# Designing a minibinder against an SRPBCC family protein

Target, an SRPBCC family protein: MSDIIISDKQLSSSAYSAIINLPIEQVDIAEWLFNLPEAEYQRCCPPDHISAGSTTTDDGTRMSINVEMIGKTLMVQHYVAEVATSSLCRMVSTSDAFTPNGRTRVQVIWTLSVKKIDENTCEYTNSVVAHPTQEFLDFIAEHGTPFEEAAEARQRDGGNHNGRETPLFAASIERRARARQQAKAA

Starting binder: MKKFLDPKEFRKLLKENGLDSLADIIPPDATDKELAKAIVKLLKASEKLPPEQRKKLDAVVMEMAEKSR

In silico complex, binder last:
């Protein structure tokens, strides 16, 4: 009941890309994400990124837990992986949002992908789409915030955050892929 | 960089704020995987708390986040 998603309304949508200077065959998005140490995550968007961890749902589906500031809101993301491959991760969360006006919940869809550019490079894309829950709509109504105002704030703060994190995520993915290659050559 | 969540410190802060039942969800020697699952369970359990207790939990979560920055 509290998880009613209003998917015909959009709070935000952003996508940013960066180059990874490795052959696509050496990149593994799911391996990177689900083994990402907290300290490395923190380096991928300071001071916004606070914590990263992994677990599973009760039925064994992989989850990424990500704690981060987006604007003035602390997000605790509960990303359930609908797709988790070397070239594509699509994850859906009904996230807890701790705002100055109190706690609410929004859906966040995080999609990470790579596509080949040439034999030695690929393009990493970091996509985030957010939708209100019914709880969120009730929350902003209670506090007198029109939906359009809330969506503009989320788009601005989310876009700023996602734009800054994307090249640092790409660098982290590349760095850890190089470390895996070096370990294999040894 | 500072670890976001020490299980013993988190449990202590919860108990100091009268949230002992939530503290019991977090094993004191939790591994990182156990802690991630405990956080999910704790936040879901908090949905059933009276509003004043939810506000206290929210303050603890924000304090832990601030300490890690």
């Amino acid at each position: 009941m509290s998880d009613i998603i209003i998917s015909d309304k959009q709070l935000s949508s952003s996508a940013y890309s960066a180059i990874i200077n490795l052959p696509i065959e050496q990149v593994d998005i799911a391996e990177w994400l689900f083994n990402l140490p907290e300290a490395e995550y923190q380096r991928c968007c300071p001071p916004d990124h606070i914590s990263a961890g992994s677990t599973t749902t009760d039925d064994g589906t992989r989850m990424s837990i990500n704690v981060e500031m987006i604007g003035k809101t602390l997000m605790v993301q509960h990303y359930v992986a609908e797709v988790a491959t070397s070239s594509l991760c699509r994850m859906v969360s009904t996230s807890d949002a701790f705002t100055p006006n109190g706690r609410t919940r929004v859906q966040v869809i995080w999609t990470l992908s790579v596509k080949k550019i040439d034999e030695n490079t690929c393009e990493y894309t970091n996509s985030v789409v957010a939708h209100p829950t019914q709880e969120f709509l009730d929350f902003i109504a209670e506090h007198g915030t029109p939906f359009e105002e809330a969506a503009e704030a989320r788009q601005r703060d989310g876009g700023n955050h996602n734009g800054r994190e994307t090249p640092l995520f790409a660098a982290s993915i590349e760095r850890r892929a190089r470390a895996r290659q070096q370990a294999k050559a040894a | 960089m500072k670890k976001f969540l020490d299980p013993k410190e988190f449990r202590k802060l919860l108990k100091e704020n009268g949230l002992d039942s939530l503290a019991d969800i977090i094993p004191p020697d939790a591994t990182d995987k156990e802690l991630a699952k405990a956080i999910v369970k704790l936040l879901k359990a908090s949905e059933k708390l009276p509003p004043e207790q939810r506000k206290k939990l929210d303050a603890v979560v924000m304090e832990m986040a601030e300490k890690s920055r």

All structures and binding effects described here are computed predictions, not measurements.

## The edges of the interface

Problem: Does the binder change K37N+S68Y reduce predicted affinity for the target?

Solution: Yes, affinity seems to decrease. In the binder's helix 3, K37 forms a salt bridge with target D58 and a hydrogen bond to the target T56 backbone. The shorter, neutral asparagine makes neither, and binder Y68 finds no lasting contact. Losing the lysine's reach and charge is the likely cost.

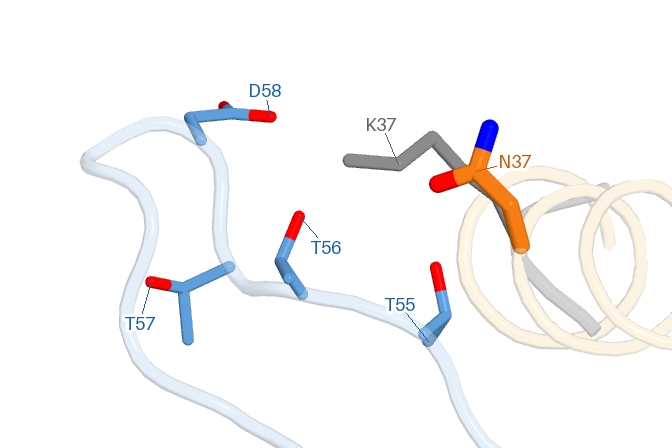
K37N beside target T55, T56 and D58, with the old side chain gray, the new one orange and target residues blue. These views use one predicted model apiece and draw its polar contacts as dashes; the description keeps to bonds found in a majority of the models.

Problem: What is the expected affinity change for the K3A+F4Y variant?

Solution: A decrease. In the binder's opening loop, F4 rests against target I50, S51 and V67 and makes a backbone hydrogen bond to target E38. Tyrosine gives these up and merely leans on E38, perhaps because its hydroxyl suits that largely nonpolar patch poorly. Binder position 3 only grazes the target either way.

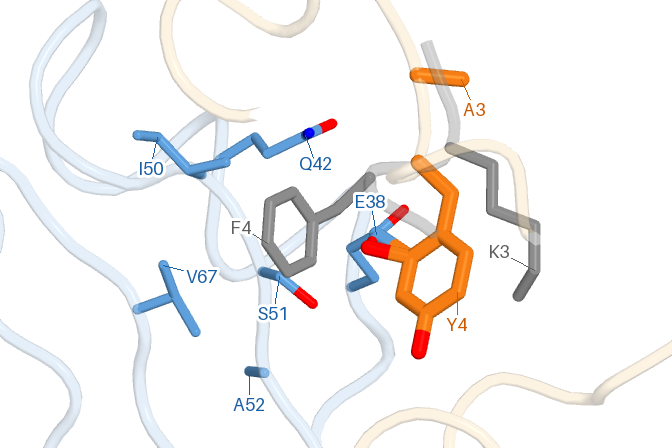
F4Y and K3A with target E38, I50, S51 and V67.

Problem: Can the K3L+K33H+L43F+S46D variant out-bind the running best in prediction?

Solution: No, it falls far short. Locally it looks promising: binder L3 meets target A52, H33 hydrogen-bonds to target T55, F43 adds target F98 to its contact with V76, and D46 pairs with target R103. However, binder M1 and K2 lose their hold on the target's Q42 region. The contacts do not clearly explain so large a drop.

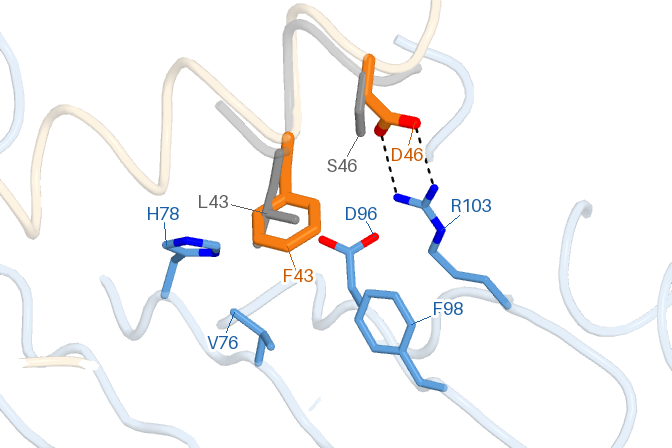
L43F and S46D with target V76, F98 and R103.

Problem: Does K37Y+V61F+M62R+R69W reduce predicted affinity?

Solution: Yes, affinity seems to decrease sharply. Binder Y37 replaces the salt bridge to target D58 with a hydrogen bond. In helix 4, F61 reaches target V76 as well as F98, while R62 trades nonpolar contact with target L74 for a bond to the target F98 backbone. Binder W69 only brushes the surface. The lost charge pair and lost packing may both matter.

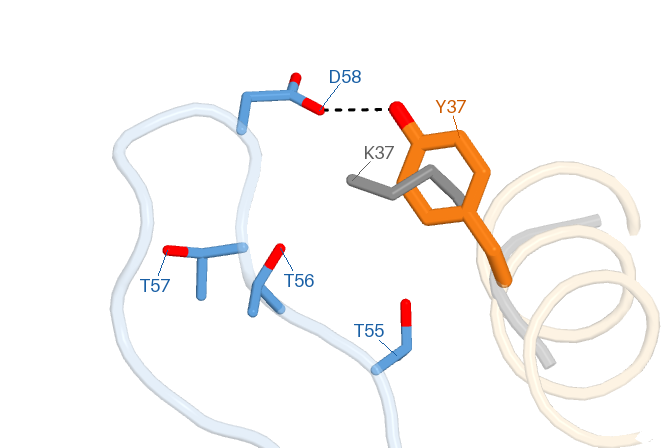
K37Y with target T55, T56 and D58.

Problem: What is the expected affinity change for the K37H+R54D variant?

Solution: A decrease. Binder D54 turns a like-charge encounter with target R103 into a salt bridge, which should help. But binder H37 bonds to target T55 instead of target T56 and D58, and binder F4 loses its backbone bond to target E38. These losses may outweigh the new charge pair.

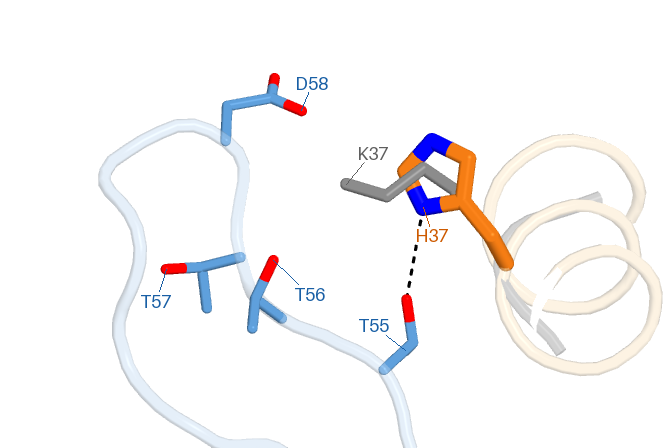
K37H with target T55, T56 and D58.

## Helix 3 and the opening loop

Problem: Can the K3R+K33H+L43Q+E47D variant out-bind the running best in prediction?

Solution: Yes, it can, and it becomes the running best. Binder L43 lies against target V76, whereas glutamine hydrogen-bonds to target H78, D96 and the T94 backbone. An amide, both donor and acceptor, appears well matched to this polar part of the sheet. Binder R3 pairs with target E38, H33 bonds to the target S54 backbone, and D47 keeps the bridge to target R105. The gain belongs to the set, and comes even though binder K37 loses its bridge to target D58.

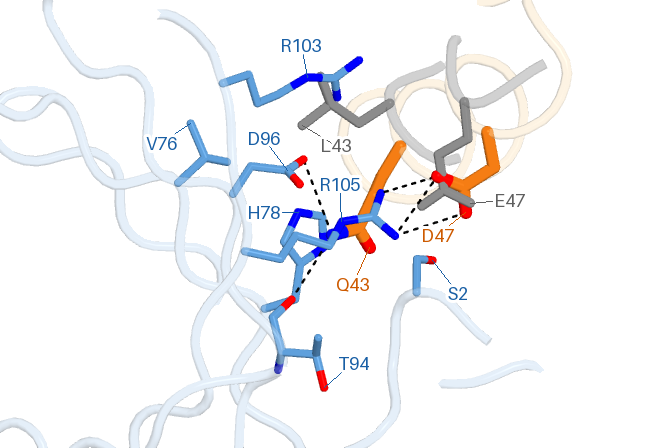
L43Q and E47D with target H78, T94, D96 and R105.

Problem: Does F4A+D32G reduce predicted affinity?

Solution: No, affinity seems to increase, and both changes carry forward. Binder A4 keeps only target I50 of the phenylalanine's partners, while neighboring L5 settles onto target S51. Binder D32 has no stable contact, and its replacement glycine sits close to target E38, A52 and G53. Removing a negative charge near E38 may help, though the contacts leave the cause uncertain.

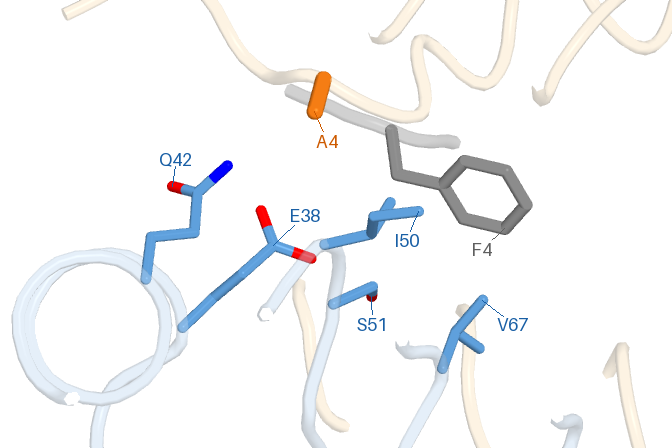
F4A with target E38, I50, S51 and V67.

Problem: What is the expected affinity change for the F10M+H33Q+Q43L+V61I variant?

Solution: A large decrease. Binder L43 exchanges hydrogen bonds with target H78 and D96 for packing against target V76, D96 and F98, probably leaving those polar groups less satisfied. Binder R3 also loses its bridge to target E38. Binder Q33 adds a bond to target S54, I61 stays on target F98, and position 10 remains outside the interface.

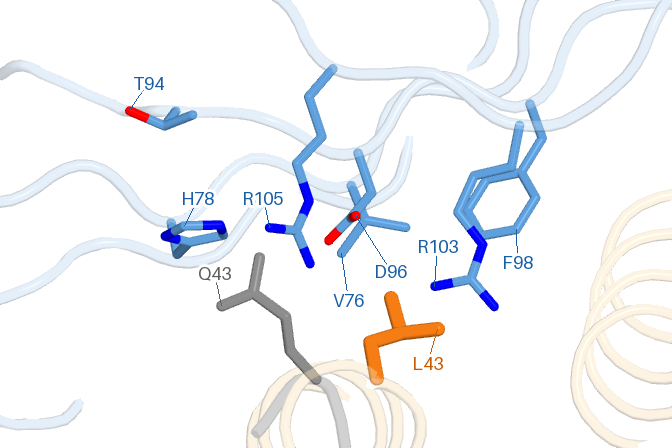
Q43L with target V76, H78, D96 and F98.

Problem: Can the I39M+Q43L variant out-bind the running best in prediction?

Solution: No, it falls short. Leucine again removes the bonds from binder position 43 to target H78 and D96. Binder M39 moves from target I65 to V76, and binder K44 loses a salt bridge with target D58. The repeated decline suggests that nonpolar packing substitutes poorly for the glutamine's hydrogen bonds.

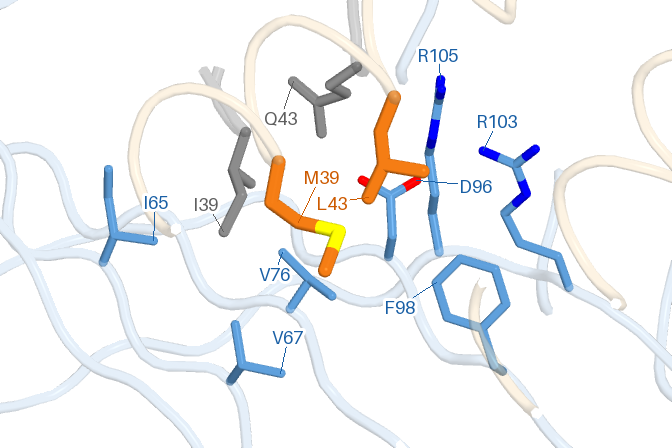
Q43L and I39M with target I65, V76, D96 and F98.

Problem: Does H33Q+K37I reduce predicted affinity?

Solution: Yes, affinity seems to decrease. Binder Q33 keeps the histidine's bond to the target S54 backbone and adds one to its side chain. Binder position 37 just skims target T55, whether lysine or isoleucine. The contacts offer no clear explanation.

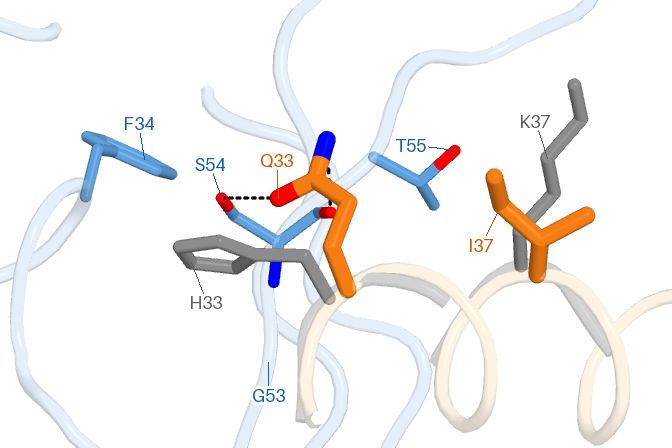
H33Q and K37I with target G53, S54 and T55.

## Around target F98 and R105

Problem: What is the expected affinity change for the M62I+S68A variant?

Solution: An increase, making this the running best. Binder I62 rests on target F98 just as methionine does, and A68, like serine, hardly reaches target I50. Elsewhere, binder A4, K37 and Q43 bond to target E38, T56 and T94 respectively, while binder R3 loses its salt bridge. A less flexible side chain at 62 and helix-favoring alanine at 68 may steady the pose, but that is an inference.

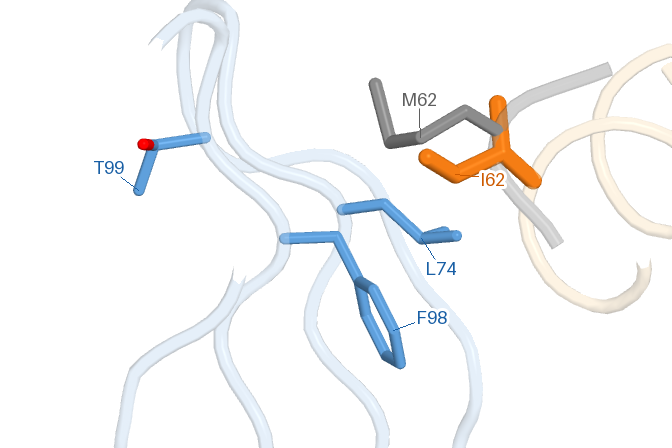
M62I with target L74, F98 and T99.

Problem: Can the K37D+D47Y variant out-bind the running best in prediction?

Solution: No, it falls short. Binder Y47 lies against target R105 and bonds to target D96, but cannot replace the aspartate's salt bridge to R105. Nearby, binder Q43 loses touch with target T94 and R105. Binder D37 swaps the target T56 backbone for T55, and its negative charge may be unwelcome near target D58.

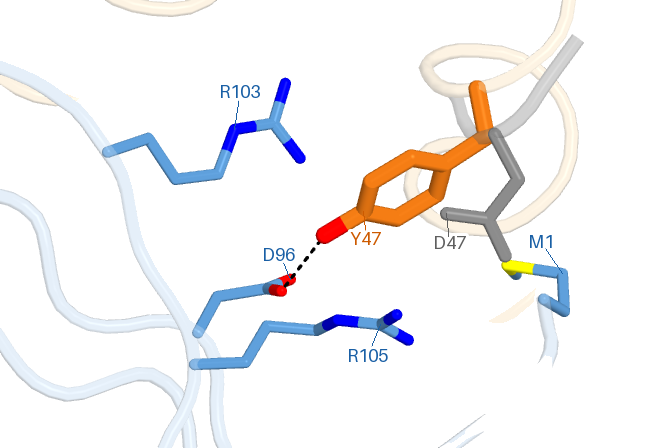
D47Y with target D96, R103 and R105.

Problem: Does H33F+Q43D+D58E+A65V reduce predicted affinity?

Solution: Yes, affinity seems to decrease greatly, and the complex cannot be modelled with confidence, so the new contacts are unknown. All these binder positions touch the target in the running best. Chemically, F33 lacks histidine's polar groups and D43 would put an acid beside target D96. The effects of those changes cannot be separated from E58 and V65.

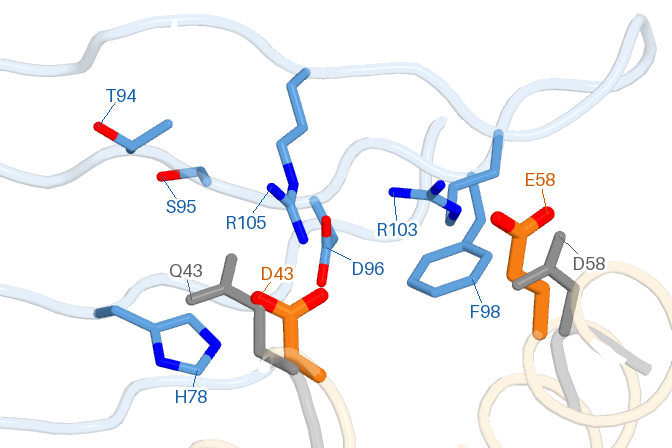
Q43D and D58E, laid onto the earlier design's pose, with target H78, D96, F98 and R103.

Problem: What is the expected affinity change for the Q43L+V61I variant?

Solution: A large decrease. Binder L43 again turns to target V76 and F98, abandoning the bonds to target H78, D96 and T94. Binder I61 still touches target F98, but the pose shifts, and binder A4 and K37 lose their hydrogen bonds. Both variants combining these changes drop further than I39M+Q43L, hinting that extra bulk at 61 adds to the cost.

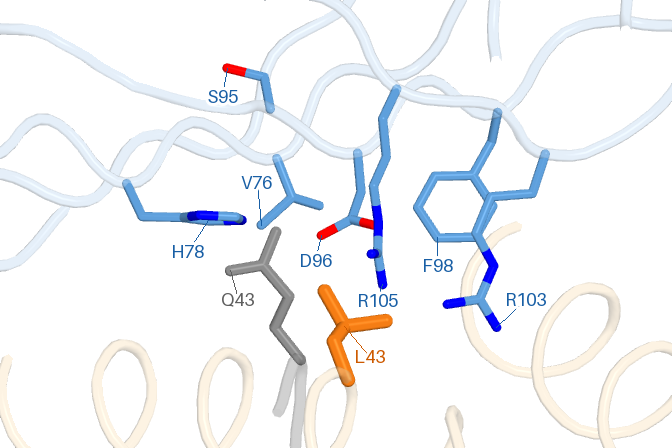
Q43L with target V76, H78, D96 and F98.

## Across the target's sheet

Problem: Can the R3T+A4L+V40P+Q43N variant out-bind the running best in prediction?

Solution: No, it falls far short. Binder N43 bonds to target R105 rather than H78, D96 and T94, so the amide seems to need glutamine's length. Binder P40 still covers target M63 and I65, but proline is likely to strain helix 3. Binder L4 gains packing on target I50 and S51 while losing the backbone bond to target E38, which binder T3 only grazes.

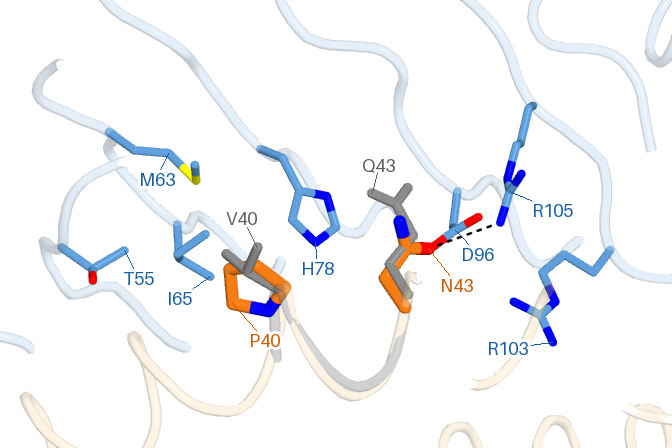
Q43N and V40P with target M63, I65, H78, D96 and R105.

Problem: Does K37E+V40I reduce predicted affinity?

Solution: Yes, affinity seems to decrease substantially. Binder E37 loses the bond to the target T56 backbone and brings negative charge toward target D58. Binder I40 meets target M63 and I65 as valine does, so its added bulk finds no new partner. Repulsion and crowding are both plausible.

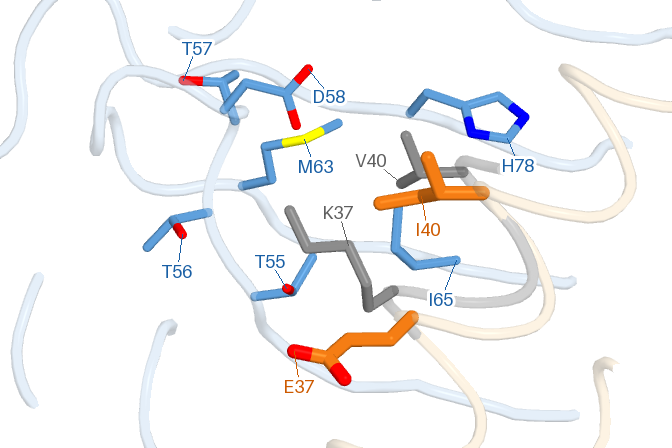
V40I and K37E with target T56, D58, M63 and I65.

Problem: What is the expected affinity change for the R54Q+D58E variant?

Solution: A large decrease. Binder Q54 removes a like charge near target R103, but also the packing against it. Binder E58 still touches target F98 and R103, yet no longer forms the salt bridge, and several hydrogen bonds elsewhere disappear. The aspartate's shorter length may matter as much as its charge.

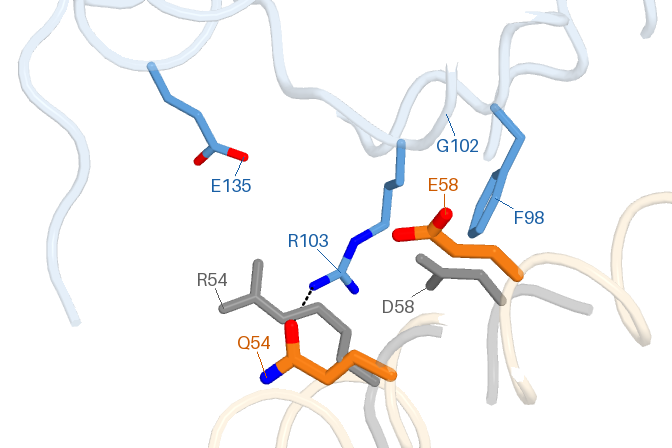
D58E and R54Q with target F98 and R103.

Problem: Can the A36Q+A68F variant out-bind the running best in prediction?

Solution: No, it falls far short. Binder Q36 faces the same target residues as alanine, G53, S54, T55 and I65, and F68 scarcely reaches target I50. Binder H33 and A4 lose their hydrogen bonds. Position 36 probably sits too close to the sheet for a long side chain.

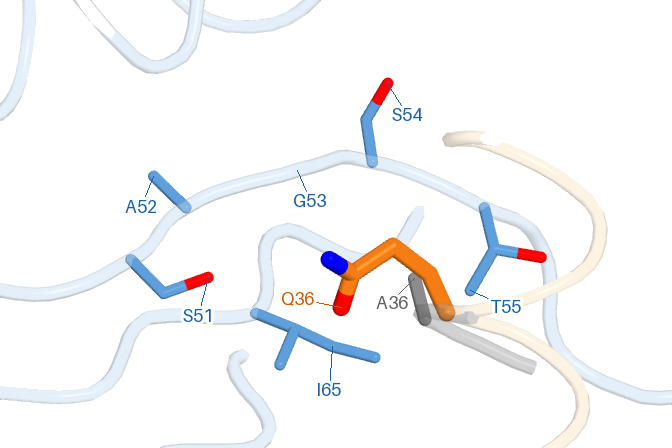
A36Q with target G53, S54, T55 and I65.

## What the target wants from a binder

The best design carries K3R+F4A+D32G+K33H+L43Q+E47D+M62I+S68A. It is predicted to bind far better than the start, with a confidently modelled interface.

Final binder: MKRALDPKEFRKLLKENGLDSLADIIPPDATGHELAKAIVKLQKASDKLPPEQRKKLDAVVIEMAEKAR

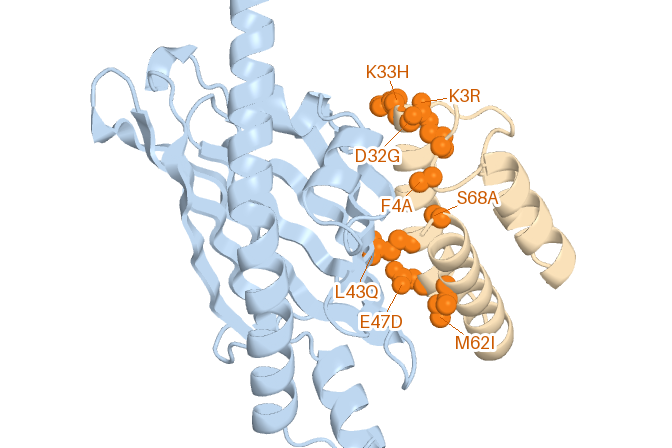
The whole final complex, with the target pale blue, the binder pale orange and side chains that differ from the start as orange spheres.

Because every variant combines changes, the preferences for individual positions are inferences. The predictions favor an interface centered on binder helix 3, with glutamine at 43 bonding to target H78, D96 and T94. Around it they favor histidine at 33 and lysine at 37 for the target's S54 to T56 backbone, alanine at 36, and isoleucine at 39 and valine at 40 over the nonpolar patch at target I65.

They also favor complementary charges: binder K44 for target D58, binder D47 for target R105, and binder D58 for target R103. In helix 4, binder V61 and I62 cover target F98, and binder A65 meets target L74. Alanine suffices at binder positions 4 and 68, and glycine at 32.

The predictions argue against replacing binder K37 or Q43, lengthening binder D58, putting proline in helix 3, or adding bulk at binder positions 36, 40 and 61.